The surface that this nanobody covered on its target, a bacterial molybdopterin synthase sulfur carrier subunit, was made of an exposed strand, a neighboring helix and the nonpolar side chains between them. All structures and binding outcomes here were computational predictions, and none was measured.

The target had this sequence: MKIKVKYFLNFKKISGHSKEELFFKNEEVNVQDVFKVLNNKYQIEYKKVVSTGIVMVNNRSINQLKKENTILKDGDELIILPMISGG

The nanobody began with this one: QVQLQESGGGLVQAGGSLRLSCAASGSISGINEIGWYRQAPGKEREQVAGIASSGGTTYADSVKGRFTISRDNDTVYLQMNSLKPEDTAVYYCAADEDLDIGIEVTIRYWGQGTQVTVSS

A model of the two together, with the target as the first chain:
């Protein structure tokens, strides 16, 4: 199963690139599984990201879905955005 | 933190040659394969050549005998000879890292791409 990950702003600096592709052997993959990889590689923790930014699957915030338990489909795009607000 | 830096693209007449370079840096010890891919306008991205950490090479049928992939330390080269207008595309370097952290995943890192234009 292929999942695309896109990084913006501070997350682009932390990961060192703007995007990557993850190829999971598992038939069922959720947002938490993606974050296990991101935490292992870049120390990007799910709880910190959702407290300071937004996680989207395709064009929808995971808050409108099942959050970390949101099940992903082959070719889905996970986007990590920092919170953009006045100080 | 795998970084890929491509270079060597440009404009060349049919029958000419170009040599692309891909410098890999960062945490590259887990990289199992580095490959060259290309994407022409309106077409899907395709692998044209790959070189495994073991030294094994693969080529797309469309480039066999004309393109040669090679590796020197952390730099992978694509020598492109006898270029045709059909070879015109953005060429991308990609690296595959195998990871097992309780789940088995391969991470594919992409370079920014370099334009190759072959005029007739």
């Amino acid at each position: 199963m292929k999942i695309k990950v896109k990084y913006f702003l501070n997350f682009k600096k932390i990961s060192g690139h703007s995007k990557e592709e993850l190829f999971f052997k598992n038939e069922e993959v959720n947002v938490q599984d993606v974050f296990k990889v991101l935490n292992n590689k870049y120390q990007i923790e799910y709880k910190k990201v959702v407290s300071t930014g937004i996680v989207m699957v395709n064009n929808r915030s995971i808050n409108q879905l099942k959050k970390e338990n949101t099940i992903l489909k082959d070719g889905d795009e996970l986007i990590i955005l920092p919170m953009i607000s006045g100080g | 933190q795998v970084q890929l830096q491509e270079s060597g693209g440009g404009l060349v007449q049919a029958g000419g040659s170009l040599r692309l370079s891909c410098a890999a840096s960062g945490s590259i010890s887990g990289i199992n394969e580095i490959g060259w891919y290309r994407q022409a306008p309106g077409k899907e991205r395709e692998q044209v050549a790959g070189i495994a950490s073991s030294g094994g090479t693969t080529y797309a049928d469309s480039v066999k005998g004309r393109f040669t992939i090679s590796r020197d330390n952390d730099t992978v080269y694509l020598q492109m000879n006898s270029l045709k207008p059909e070879d015109t595309a953005v060429y991308y370097c990609a690296a595959d890292e195998d990871l097992d952290i309780g789940i088995e995943v391969t991470i594919r890192y992409w370079g920014q791409g370099t334009q190759v234009t072959v005029s007739s």

Numbering ran sequentially along each chain, without an antibody scheme. The binder's CDR3 loop lay along the strand, forming backbone hydrogen bonds with the target's Glu21, Phe23 and Lys25, and reached toward the helix around Val37 and Lys41. Each variant was made from the best design so far, its parent.

We began with Arg108 to Thr. This CDR3 arginine paired its backbone with the target's Glu21 and rested against Phe23. The variant complex was predicted to hold together far less tightly than the parent's, and no reliable binding arrangement emerged. Threonine can make the same backbone bonds, so the loss probably came from the side chain.

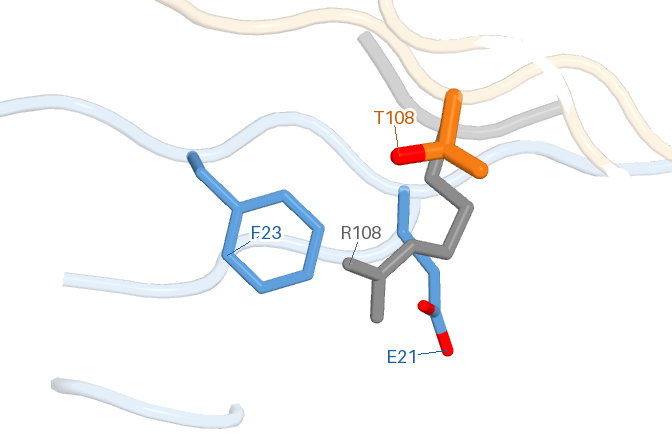
Arg108 to Thr is shown with the old side chain in gray, the new one in orange and the target's Glu21 and Phe23 in blue. These views use one predicted model apiece and draw its polar contacts as dashes; the text counts only contacts that most of the models share.

Next came Glu97 to Gln with Tyr109 to Glu, at opposite ends of CDR3. Glu97 had formed a salt bridge with the target's Lys41, and Tyr109 had leaned on His17. The computed verdict was unfavorable. Gln97 made no lasting contact, while Glu109 took over the bridge to Lys41 but sat near the target's Glu20. That repulsion may have contributed, as may the loss of a salt bridge between the binder's Glu104 and the target's Lys25.

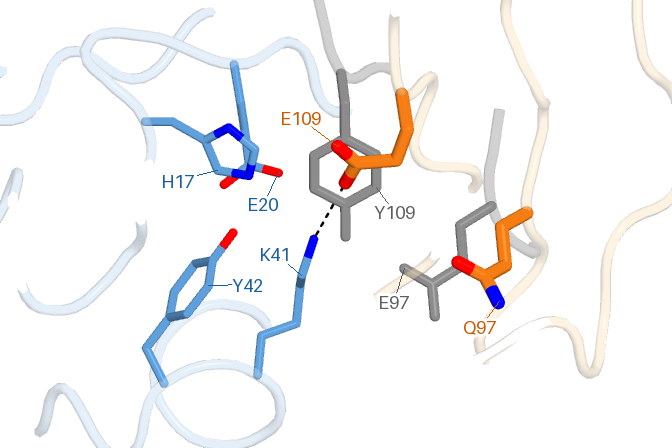
Glu97 to Gln and Tyr109 to Glu appear with the target's His17, Glu20, Lys41 and Tyr42.

Arg108 to Asn put a small amide at the position beside the target's Glu21 and Phe23. Predicted binding was greatly weakened, and the binder could not be placed with confidence. Asparagine presumably lacked the reach or the charge of arginine.

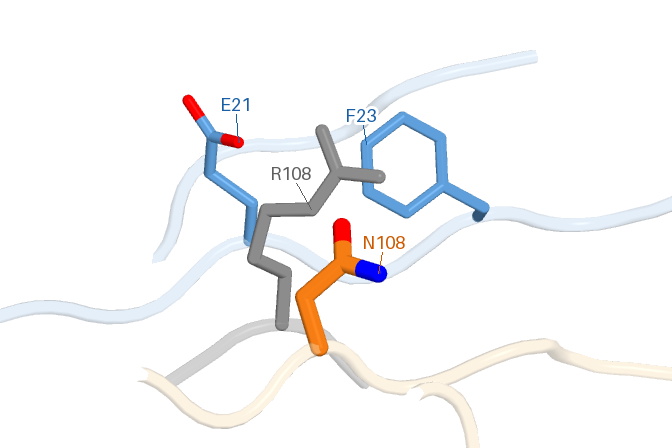
Arg108 to Asn is shown beside the target's Glu21 and Phe23.

Arg108 to Met offered those same target residues a long, flexible, uncharged side chain. This variant seemed, in the prediction, to bind far less strongly than the parent, again with no dependable placement. Length alone was apparently insufficient, which pointed to arginine's flat, positively charged tip, a group well suited to aromatic and acidic neighbors.

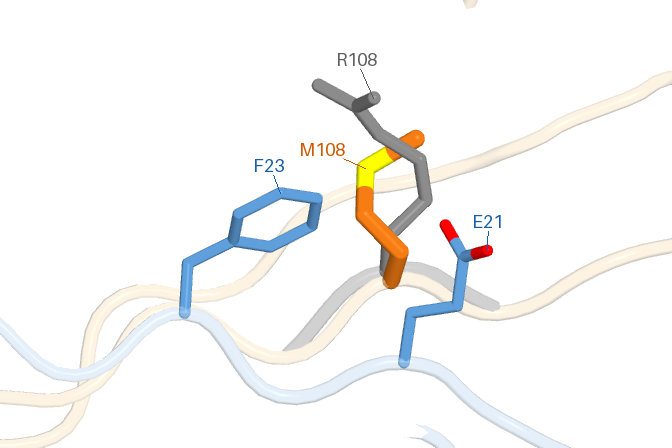
Arg108 to Met is shown beside the target's Glu21 and Phe23.

Ile101 to Ser changed a CDR3 residue that lay across Lys36, Val37 and Asn40 on the target's helix. The mutation was expected to leave the binder less able to bind. Serine hydrogen-bonded to Asn40 but no longer reached the others. The binder's Leu99 also left the target's Lys41, and its Glu104 lost the backbone bond to Lys25. The new hydrogen bond probably could not repay the lost nonpolar packing.

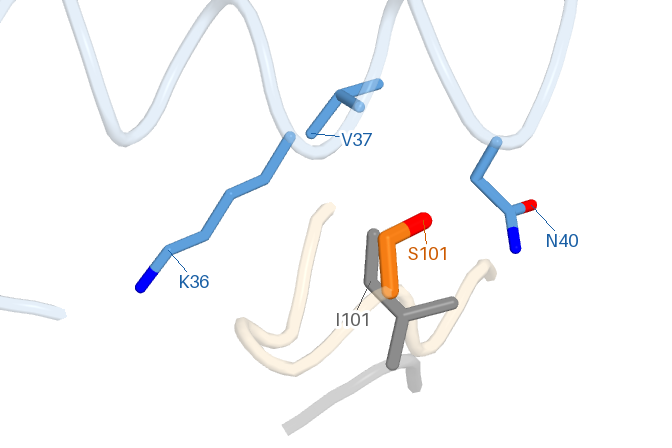
Ile101 to Ser appears with the target's Lys36, Val37 and Asn40.

Ile107 to Ser made the same exchange further along CDR3, where isoleucine touched the target's Leu22, Val37 and Lys41. With serine in place, modelled binding was stronger, and this variant became the parent. Ser107 hydrogen-bonded to the target's Glu20 and Lys41, so a small hydroxyl seemed to suit this charged rim of the nonpolar patch. In the binder's framework, Gln1 met the target's Tyr42, although Arg45 came near the like-charged Lys19 and Trp110 lost its hydrogen bond to Glu21.

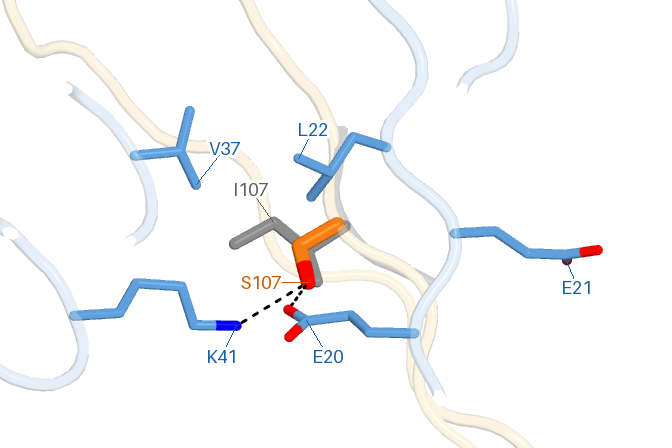
Ile107 to Ser is shown among the target's Glu20, Glu21, Leu22, Val37 and Lys41.

On that parent, Thr106 to Asn was combined with Arg108 to Glu. The old residues had paired through their backbones with the target's Phe23 and Glu21, respectively. The complex was predicted to be far less tight, and its geometry was uncertain. Putting a negative charge near Glu21 was a plausible cause, though the two mutations could not be separated.

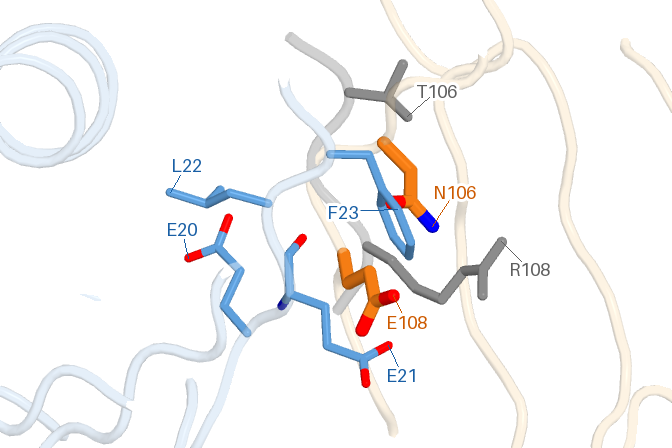
Thr106 to Asn and Arg108 to Glu are laid onto the earlier design's pose, beside the target's Glu20, Glu21, Leu22 and Phe23.

Ile101 to Asn replaced the side chain spanning the target's Lys36, Val37 and Asn40 with a polar one of similar size. The predicted verdict went against it. Asparagine touched only Asn40, and although the binder's Trp110 regained its bond to the target's Glu21, that was not enough. As with serine, the helix appeared to prefer a nonpolar partner here.

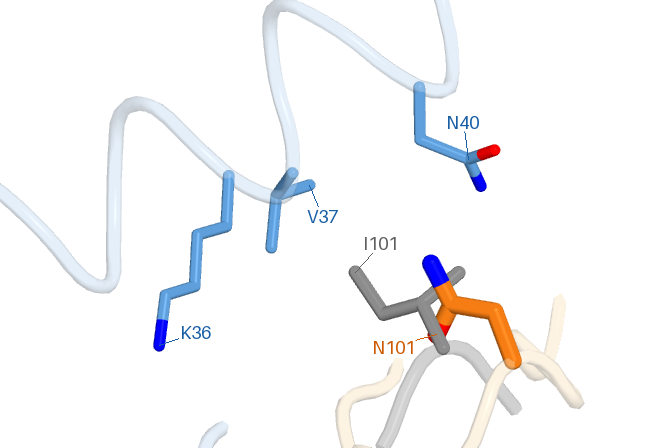
Ile101 to Asn appears with the target's Lys36, Val37 and Asn40.

Leu99 to Tyr and Ile101 to Tyr brought aromatic rings to the target's helix, where leucine had touched Lys41 and isoleucine had covered Lys36, Val37 and Asn40. Computed binding was sharply weakened. Tyr99 hydrogen-bonded to Lys41, as did the binder's Tyr109, and Tyr101 traded Lys36 for Lys41. The salt bridge from the binder's Glu97 disappeared, suggesting that the rings had crowded the lysine and displaced its charged partner.

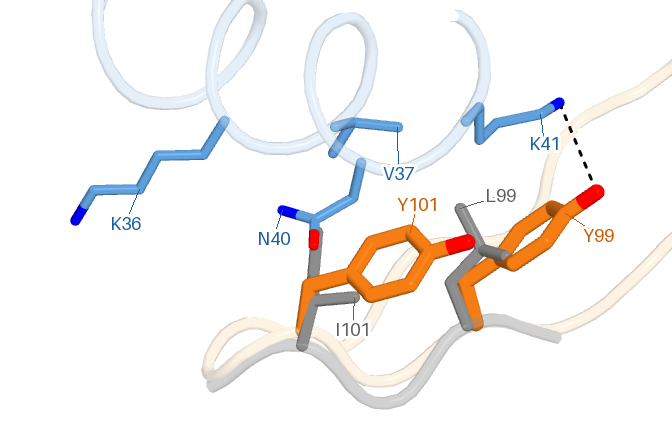
Leu99 to Tyr and Ile101 to Tyr are shown with the target's Lys36, Val37, Asn40 and Lys41.

Thr106 to Val swapped a hydroxyl for a methyl group on the residue whose backbone paired with the target's Phe23. In the prediction, this variant seemed to bind less strongly than the parent. Valine kept the backbone bond, and both it and the binder's Val105 gained packing against Phe23, while the binder's Gln1 left the target's Tyr42. These contacts did not readily explain the decline.

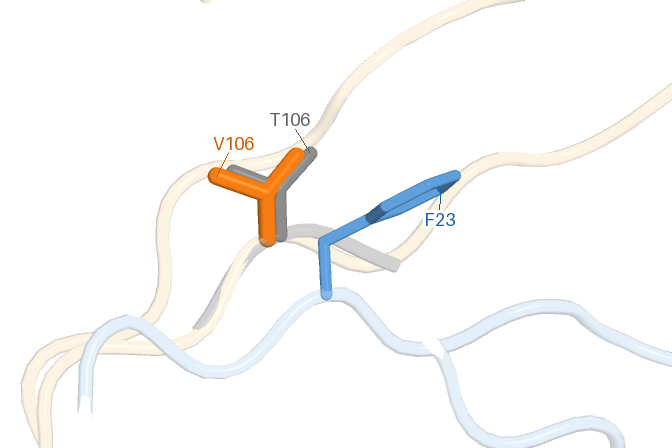
Thr106 to Val is shown beside the target's Phe23.

Ile103 to Asp came with Glu104 to Trp, in the middle of CDR3. Isoleucine had rested on the target's Phe24 and Asp33, and glutamate had held Lys25 by a backbone bond and a salt bridge. The pair was expected to make a poorer binder. Asp103 only grazed the target's Asn26 and Lys36, and Trp104 lay against Lys25 without either bond. Further along, the binder's Val105 lost Leu22 and its Ser107 lost the bond to Lys41, so the loop may have loosened more widely.

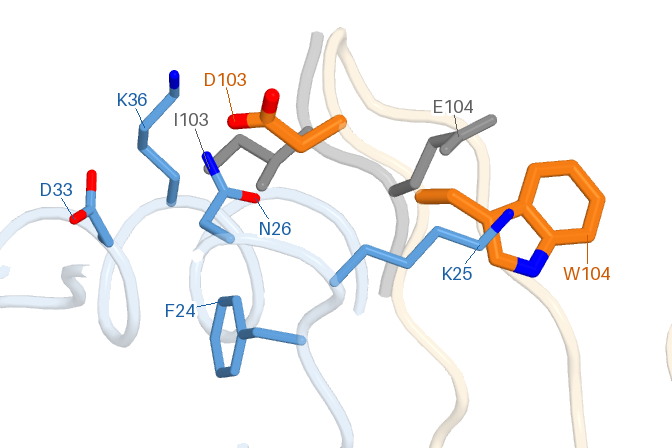
Ile103 to Asp and Glu104 to Trp appear with the target's Phe24, Lys25, Asn26, Asp33 and Lys36.

Gly56 to Ser, in CDR2, and Asp100 to Asn, in CDR3, changed residues with no persistent contact with the target. With both in place, predicted binding was stronger, and both were carried forward. Neither new residue engaged the target steadily, and the binder's Gln1 merely shifted from the target's Tyr42 to Ser15. The contacts left the gain unexplained, though an effect on loop shape or overall charge was possible.

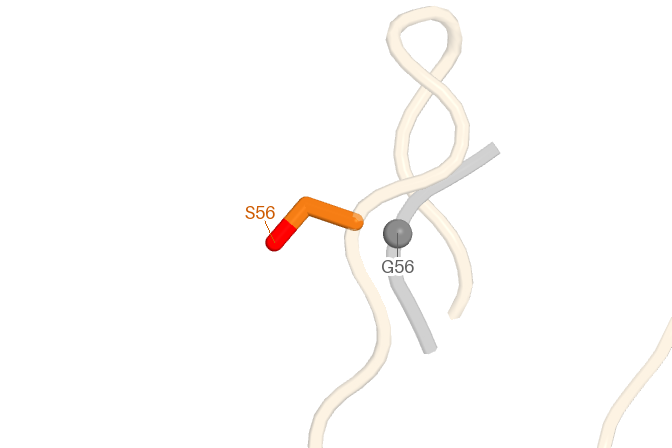
Gly56 to Ser is shown with no target residue near enough to be drawn.

Val105 to Phe and Ser107 to Leu enlarged two CDR3 side chains. Valine had nestled among the target's Leu22, Phe24 and Val37, and serine had bonded to Glu20 and Lys41. The modelled complex was far less tight than the parent's, with no trustworthy arrangement. The ring may have overfilled the space between strand and helix, and leucine had no hydroxyl to offer, so either could have been responsible.

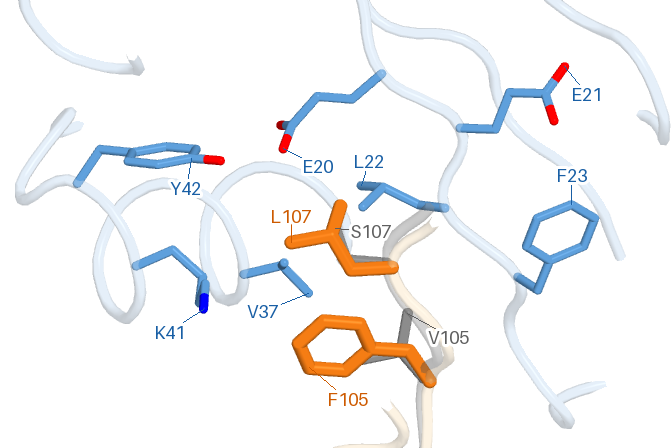
Val105 to Phe and Ser107 to Leu are shown among target residues including Glu20, Leu22, Val37 and Lys41.

Ile103 to Pro was paired with Arg108 to Gln. In this parent, isoleucine touched the target's Phe24, and arginine still met Glu21 and Phe23. The computed verdict was strongly unfavorable, and the binder found no convincing position. Losing arginine could have sufficed, judging from the single mutations, although proline might also have distorted the loop.

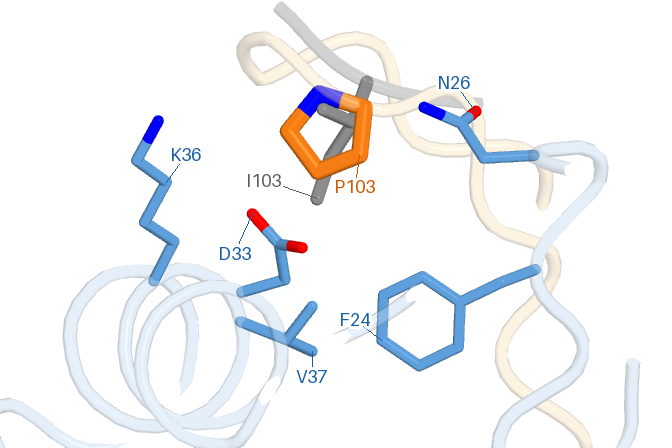
Ile103 to Pro appears with the target's Phe24, Asn26, Asp33, Lys36 and Val37.

Asp98 to Glu and Tyr109 to Ile followed, both in CDR3. Aspartate had no stable partner on the target, while tyrosine lay against His17. Predicted binding improved, and this variant became the parent. Glu98 likewise made no steady contact, but Ile109 touched the target's Glu20 as well as His17. A branched, uncharged side chain may have fitted this spot better, although an indirect contribution from Glu98 could not be excluded.

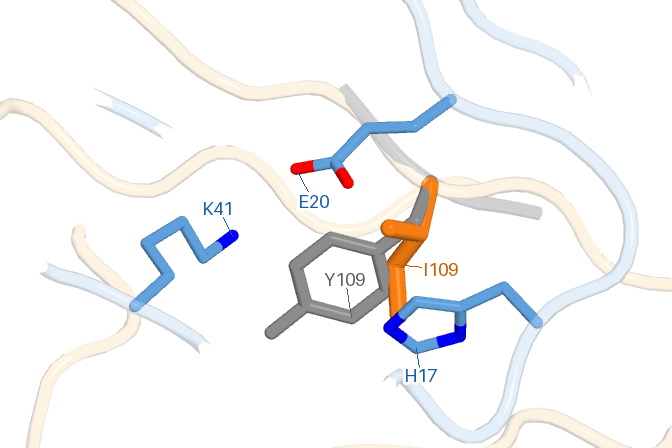
Tyr109 to Ile is shown with the target's His17, Glu20 and Lys41.

Thr106 to Arg and Arg108 to Trp altered the residues whose backbones paired with the target's Phe23 and Glu21. By computation, the variant appeared to bind far less strongly. Both new side chains lay against Phe23, and Arg106 kept its backbone bond, but Trp108 did not. The binder's Trp110 also lost its bond to Glu21, and its Ser107 and Ile109 lost packing. The added bulk may have lifted this end of the loop off the strand.

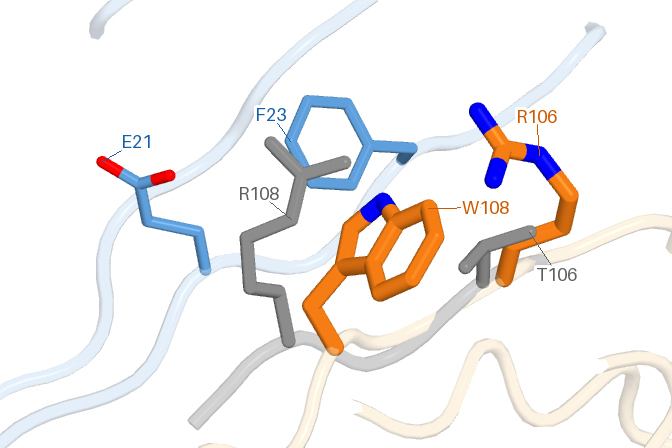
Thr106 to Arg and Arg108 to Trp appear beside the target's Glu21 and Phe23.

Glu104 to Asp shortened a residue that, in this parent, touched the target's Lys25 and bonded to its backbone without a salt bridge. The mutation was expected to leave the binder about as able to bind, and the parent was kept. Aspartate made the same contacts, which suggested that the exact length of this acidic side chain mattered little.

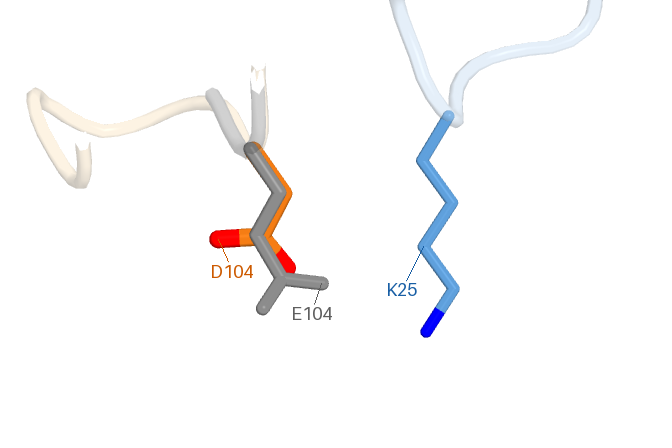
Glu104 to Asp is shown beside the target's Lys25.

Val105 to Leu was combined with Arg108 to Asn. Valine had sat against the target's Leu22, Phe23, Phe24 and Val37, and arginine against Glu21 and Phe23. With these mutations, predicted binding was far weaker than the parent's, and no credible placement emerged. Asparagine had already done as much by itself in the starting design, so little could be inferred about leucine.

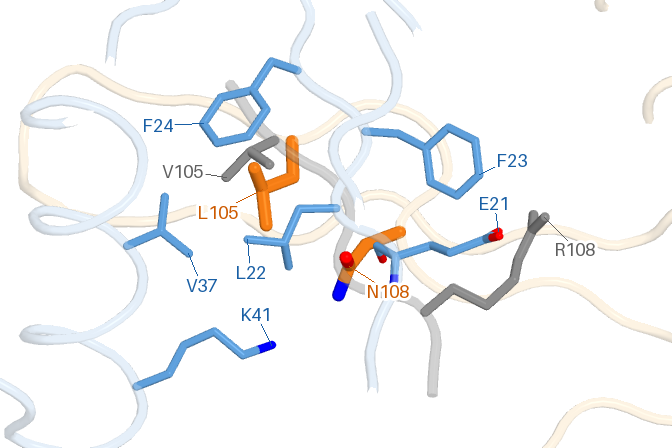
Val105 to Leu and Arg108 to Asn appear with the target's Glu21, Leu22, Phe23, Phe24, Val37 and Lys41.

The best design overall therefore carried Gly56 to Ser, Asp98 to Glu, Asp100 to Asn, Ile107 to Ser and Tyr109 to Ile. It was predicted to bind far better than the starting nanobody, with a confidently modelled interface.

Its sequence was: QVQLQESGGGLVQAGGSLRLSCAASGSISGINEIGWYRQAPGKEREQVAGIASSGSTTYADSVKGRFTISRDNDTVYLQMNSLKPEDTAVYYCAADEELNIGIEVTSRIWGQGTQVTVSS

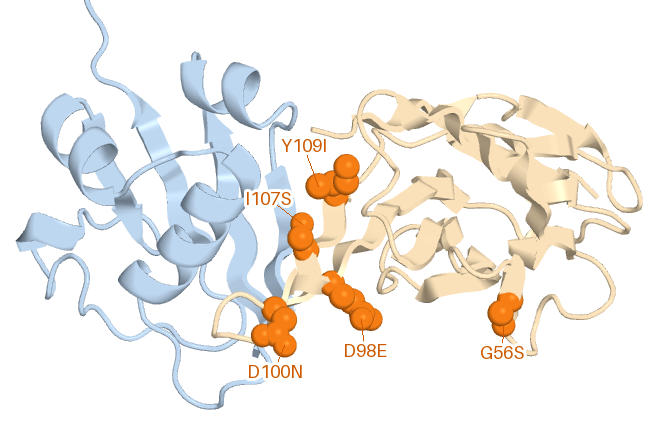
The whole final complex is shown with the target in pale blue, the binder in pale orange and the side chains that differ from the start as orange spheres.

What the predictions favored against this target was a CDR3 paired with the exposed strand through the backbones of binder positions 104, 106 and 108. Arginine at 108 was the clearest preference, since every variant without it fared far worse. Threonine did better than valine at 106, and either acidic residue served at 104. Between strand and helix, the favored binder kept aliphatic side chains at 99, 101, 103 and 105, though only 101 was tested alone. At the charged rim, it had Glu97 to meet the target's Lys41, a small hydroxyl at 107 to link Glu20 and Lys41, and an uncharged residue at 109.

The predictions argued against polar replacements at binder position 101 and, less certainly because the mutations came in pairs, against acids at 103 or 109 and bulky rings at 99, 101 or 105. Added contacts were not favored when they came at the cost of the strand pairing or the salt bridge to the target's Lys41.